Side-chain replacements in a minibinder against D-arabinose 5-phosphate isomerase

The surface covered by the binder lay on D-arabinose 5-phosphate isomerase from Enterobacterales. It consisted of helical stretches rich in methionine and leucine, together with an aspartate, an arginine and an adjoining glycine-containing loop.

Target sequence: MALTASVMDAMLELSRTGLGLVAVCDAQQQVQGVFTDGDLRRWLVGGGALTTPVNEAMTVGGTTLQSQSRAIDAKEILMKRKITAAPVVDENGKLTGAINLQDFYQAGII

Starting sequence of the 74-residue helical minibinder: SRALLAVITRSYRRLVPVAEGGTARELYRAYRRGMRALRRAFRRLPKTPEIRRAYRLGQIVIRHAYRILARMLQ

Modelled complex:
């Protein structure tokens, strides 16, 4: 999702994917941050506008996972960091997808 | 569009304190109250394509917020 997208656009993407986060990227697909259900809750309760660019409401940075890492290692990071989902990037830092802990249960890795 | 956005924002903000200190039944009632308020606001506006789209998006937003907060009450 682009840095210029609105908070409302991010809410729609959160709803579409059901993953609990949206990765916010620059024009080179480098992950700059994430917008989560928690970020959305805090933004709206604080009176923020839905038309505001998402980069003003997002969590800057955040934990990313490598696309080549083993599933068990990715699960460990999620559990250690106490997060349910994270963006997945390649060796150049470009977004390739996202994963959440529910994906591991469905795949039978645990 | 601004009128619908204000209702959407108010409806979501109403849900948060209920999720933090209320019951699942209270959360559902607050969700329904928000959806009715959105419908009332929509009824009073010209039915342009933009207003119809904003209404549909508002329904999605309020429902999504309810689902997230309802899971927190489990």
């Amino acid at each position: 999702m682009a840095l210029t997208a609105s908070v409302m656009d991010a809410m729609l993407e959160l709803s579409r994917t059901g993953l609990g986060l949206v990765a916010v990227c620059d024009a080179q697909q480098q992950v700059q941050g994430v917008f989560t259900d928690g970020d959305l809750r805090r933004w709206l309760v604080g009176g923020g506008a839905l038309t505001t660019p998402v980069n003003e409401a997002m969590t800057v940075g955040g934990t990313t996972l490598q696309s080549q890492s083993r599933a068990i290692d990715a699960k460990e990071i999620l559990m250690k960091r106490k997060i349910t989902a994270a963006p997945v990037v390649d060796e150049n830092g470009k977004l390739t997808g996202a994963i959440n802990l529910q994906d591991f249960y469905q795949a039978g890795i645990i | 569009s601004r009128a619908l956005l204000a209702v959407i924002t108010r409806s979501y903000r109403r849900l948060v304190p209920v999720a933090e200190g209320g019951t699942a039944r209270e959360l559902y009632r607050a969700y329904r109250r928000g959806m009715r308020a959105l419908r009332r606001a929509f009824r009073r506006l010209p039915k342009t394509p933009e207003i119809r789209r904003a209404y549909r998006l508002g329904q999605i937003v309020i429902r999504h917020a309810y689902r997230i907060l309802a899971r927190m009450l489990q």

All structures and outcomes were computed, by predicting each complex and assessing its interface, and none was measured. Each round made one replacement in the template, meaning the best design up to that point.

1. Judged against the starting template, the L69Y variant's predicted hold on the target was neither firmer nor looser. Neither leucine nor tyrosine at this helix 3 position gave a reliably placed binder, so there were no contacts to compare. The template kept L69.

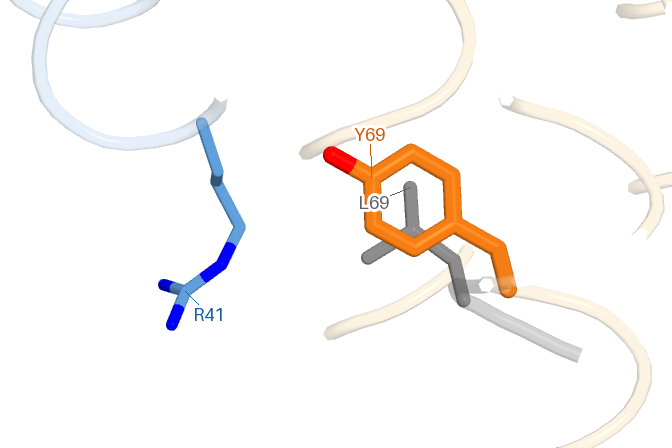
Binder replacement L69Y near target R41, with the old side chain gray, the new one orange and the target residue blue. Here and below, any dashes link polar atoms that lie close in one sampled model; the text follows the consensus of the predictions, so the two can differ.

2. When H64L was introduced, the prediction was far tighter binding. The binder, previously of uncertain placement, now docked with L64 of helix 3 against target M11 and L40. Leucine probably suited this nonpolar patch better than the polar imidazole of histidine did. The variant became the template.

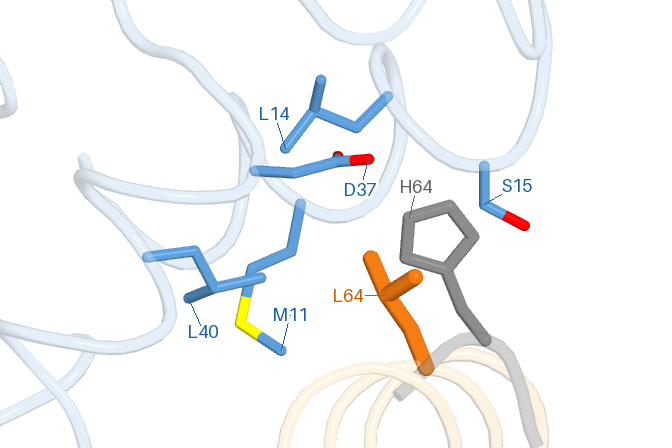
H64L beside target M11, L14, S15, D37 and L40.

3. Introducing Y12F brought a large decline in predicted binding. On helix 1, tyrosine had rested against target L44 and L50; phenylalanine kept both and added M11. Binder V61 gained target L50 and binder L64 gained target L14, while binder I68 lost target L40. Removing the hydroxyl may have shifted the seating of both helices unfavorably. Y12 stayed.

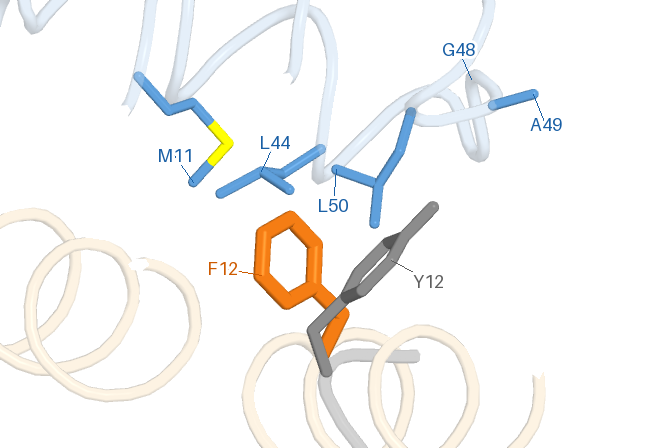
Y12F with target M11, L44, G48, A49 and L50.

4. E20Q rendered the binder more potent in its modelled binding. Both glutamate and glutamine at this helix 1 position only grazed target V45, so the contacts did not explain the gain, although shedding a charge beside a nonpolar group may have helped. Q20 was carried forward.

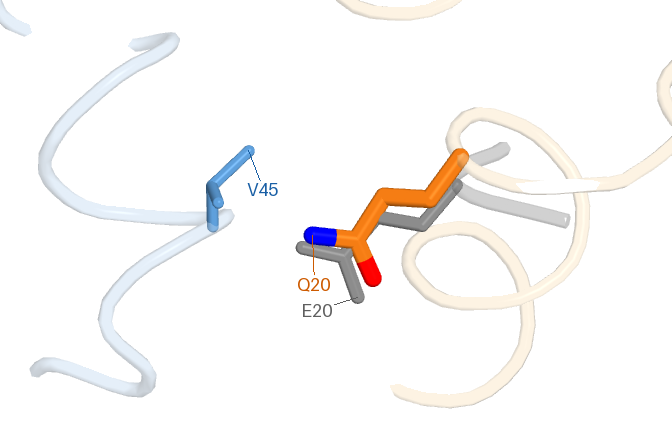
E20Q near target V45.

5. L57Q gave a better binder, by prediction. Glutamine on helix 3 lay against target L12, as leucine had. The differences appeared elsewhere: binder Y12 gained a hydrogen bond to the backbone of target G48, binder V61 reached target M8, and binder V16 left target L44. The benefit may therefore have been indirect. Q57 joined the template.

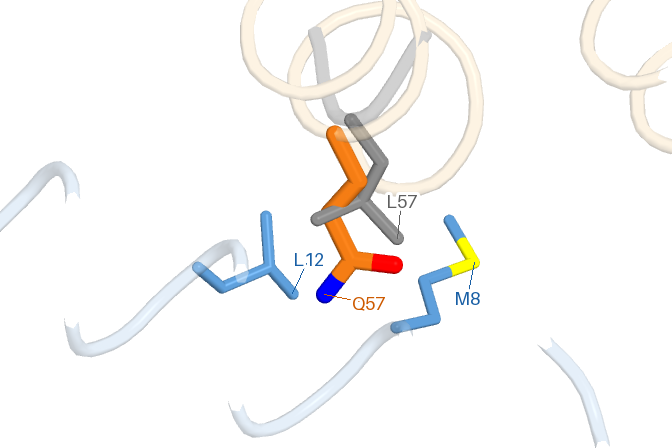
L57Q beside target M8 and L12.

6. Compared with the template, the V61R variant's predicted hold was far looser. Valine on helix 3 had nestled against target M8 and M11, whereas the arginine variant could not be placed with confidence. A long, charged side chain was presumably hard to bury between methionines. V61 was retained.

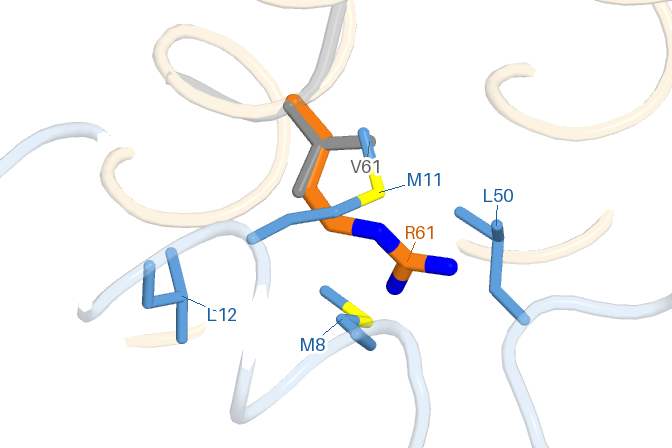
V61R laid onto the earlier design's pose, with target M8, M11, L12 and L50.

7. With I8L introduced, computed binding held steady. Isoleucine on helix 1 had scarcely reached target M8. Leucine met it more fully, but binder R13 lost its hydrogen bond to the backbone of target G47. The two changes may have offset each other, and the template kept I8.

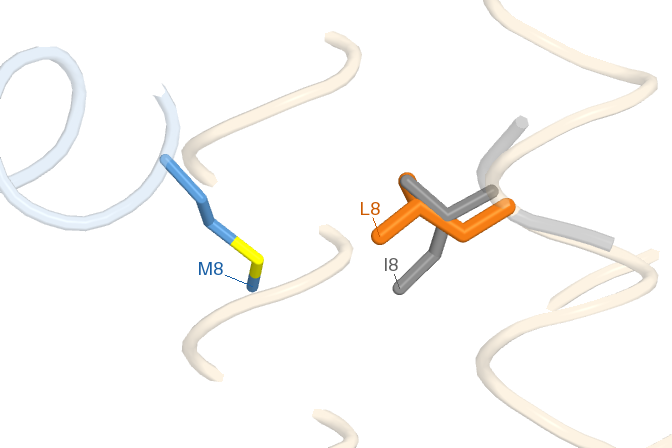
Binder replacement I8L next to target M8.

8. Introducing I68L produced a decline in modelled binding. Isoleucine on helix 3 had contacted target D37, L40 and R41, but leucine missed R41. Binder L64 also lost target L14, and binder L69 lost target L44. Since the two side chains are isomers, the position of the branch probably mattered. I68 remained.

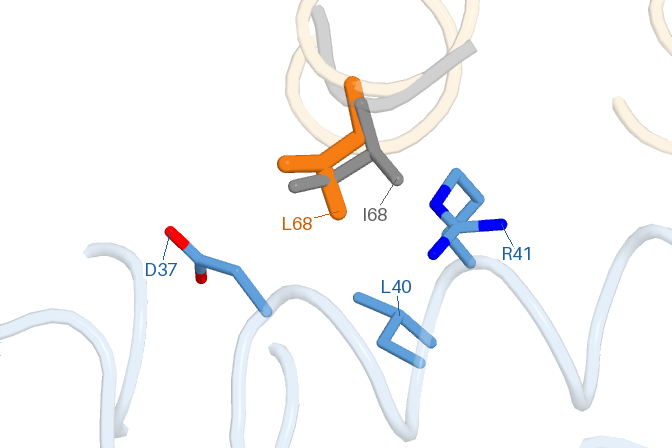
I68L with target D37, L40 and R41.

9. L64P left the binder far less potent in predicted binding. Leucine had fitted against target M11, L14 and L40; with proline, no dependable docking emerged. Proline lacks the amide hydrogen needed for helical hydrogen bonding, so it probably distorted helix 3 as well as vacating the patch. The template kept L64.

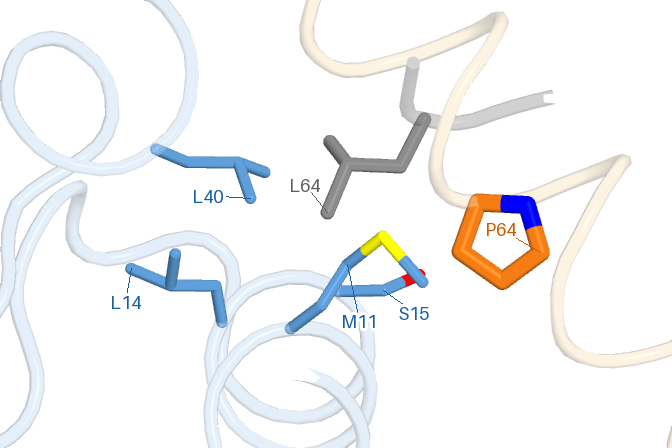
L64P beside target M11, L14, S15 and L40.

10. V61Y made a much worse binder in the prediction. Tyrosine retained valine's contacts with target M8 and M11 and added L12, while binder L5 gained target M8. More contact thus did not mean a better fit, and the bulky, hydroxyl-bearing ring may have crowded this nonpolar site. The variant was set aside.

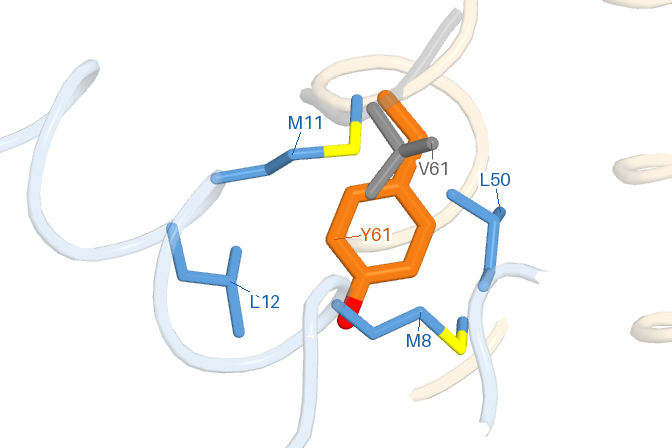
V61Y among target M8, M11, L12 and L50.

11. Set against the template, the Q57I variant's computed hold was about the same. Isoleucine kept glutamine's contact with target L12 and added M8. Binder V61 lost target M8, and binder Y12 lost its bond to target G48. This suggested that neither those contacts nor polarity alone explained the gain in round 5. Q57 stayed.

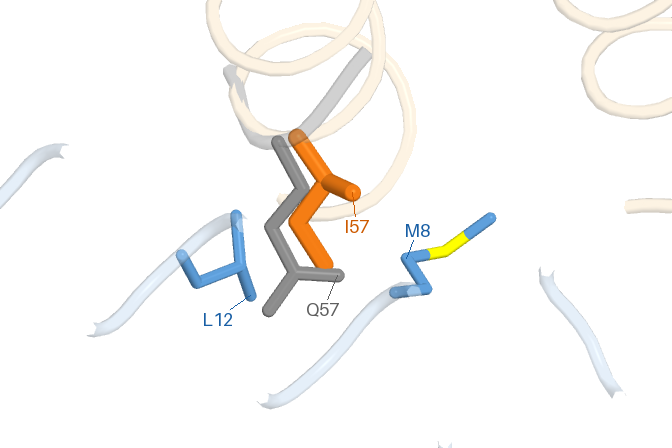
Q57I beside target M8 and L12.

12. When Q57S was introduced, predicted binding remained steady. Serine touched target L12 just as glutamine had, which implied that this position did not need a long side chain. The template was unchanged.

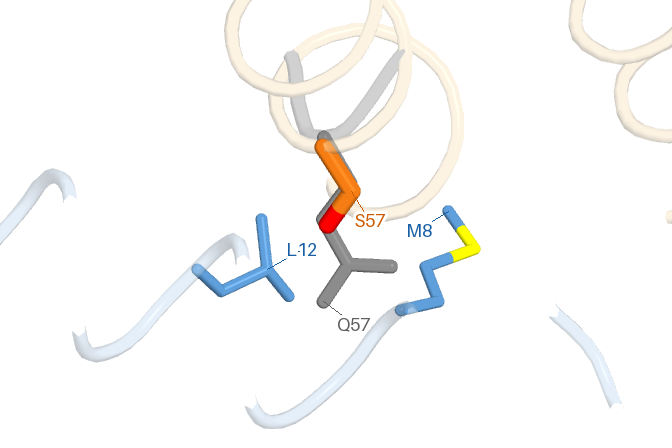
Q57S with target M8 and L12.

13. Introducing Q57E yielded no real shift in modelled binding. Glutamate likewise preserved the contact with target L12. Its charge was tolerated, perhaps because the tip of the side chain could remain in water. The template again kept Q57.

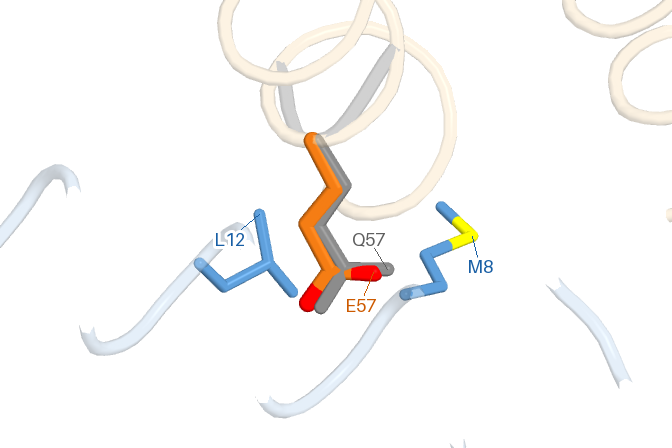
Q57E near target M8 and L12.

14. V61L rendered the binder neither more nor less potent in predicted binding. Leucine added target L12 to valine's partners, M8 and M11. Tyrosine had reached the same residues and fared far worse, so the site appeared to accept modest aliphatic growth more readily than a large ring. V61 remained.

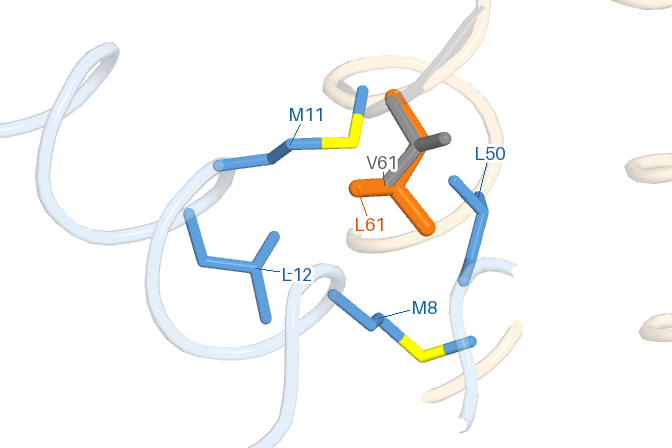
V61L among target M8, M11, L12 and L50.

15. A65Y gave a far worse binder, as computed. Alanine on helix 3 had only brushed target M11 and L44, whereas tyrosine pressed on both. Binder V16 gained target L44 and binder V61 gained target L12, but binder L64 lost target L14. The ring probably acted as a wedge where there was little room. A65 was kept.

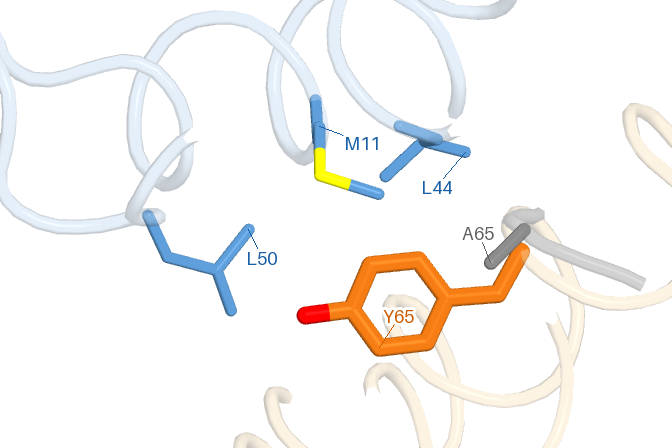
A65Y with target M11, L44 and L50.

16. Judged against the template, the L5T variant's predicted hold was essentially unaltered. Leucine on helix 1 had skimmed target M8 and T51, and threonine made no lasting contact, suggesting a peripheral position. The bond from binder Y12 to target G48 again disappeared without evident cost. L5 stayed.

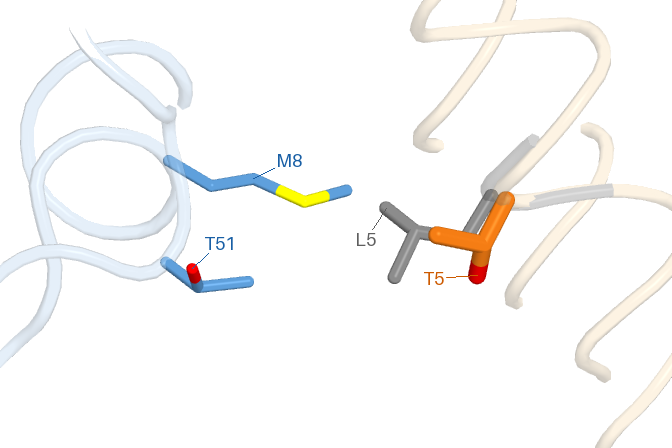
L5T near target M8 and T51.

17. With L64Y introduced, modelled binding stayed level. Tyrosine kept leucine's contacts with target L14 and L40, gave up M11, and reached S15 and D37, forming a hydrogen bond to the aspartate. Binder V16 gained target L44, while binder I68 lost target L40. The new polar interaction may have compensated for lost nonpolar packing. The template retained L64.

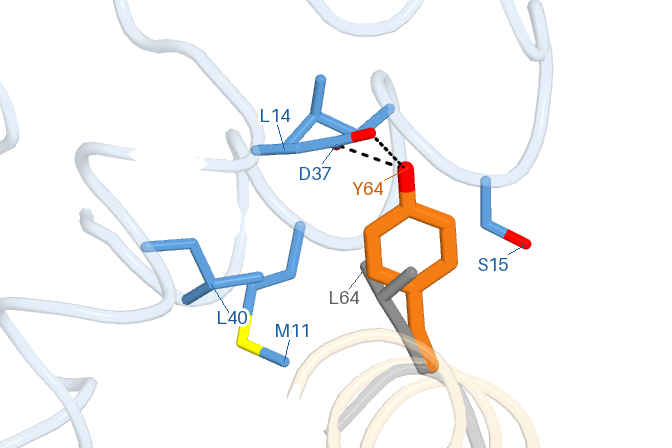
L64Y beside target M11, L14, S15, D37 and L40.

The best design of the series carried H64L, E20Q and L57Q. It ranked far above the start, and its interface was predicted with confidence.

Final sequence: SRALLAVITRSYRRLVPVAQGGTARELYRAYRRGMRALRRAFRRLPKTPEIRRAYRQGQIVIRLAYRILARMLQ

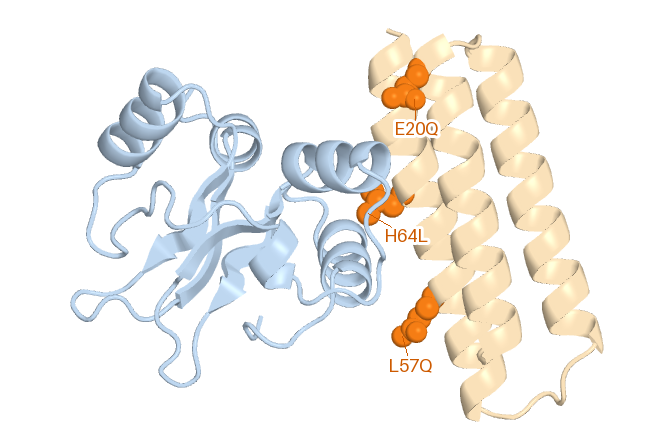
The whole final complex, with the target pale blue, the binder pale orange and the side chains from E20Q, L57Q and H64L as orange spheres.

In the predictions, binder helix 3 carried most of the interface. Its Q57 and I60 covered target L12, its V61 met target M8 and M11, and its L64 lay against target M11, L14 and L40. Farther along, its I68 contacted target D37, L40 and R41, its L69 met target L44, its R71 formed a salt bridge with target D37, and its M72 rested on target R41 and V45. From binder helix 1, Y12 covered target L44 and L50, while Y12 and R13 hydrogen-bonded to the target backbone at G48 and G47, respectively.

The predictions favored a binder with leucine or tyrosine at 64, a modest aliphatic side chain such as valine or leucine at 61, isoleucine at 68, tyrosine at 12 and a small residue at 65. They preferred glutamine to glutamate at 20, and at 57 they accepted glutamine, serine, glutamate and isoleucine about equally, with leucine less suitable. The binder residues to avoid were histidine or proline at 64, arginine or tyrosine at 61, tyrosine at 65, phenylalanine at 12 and, less severely, leucine at 68.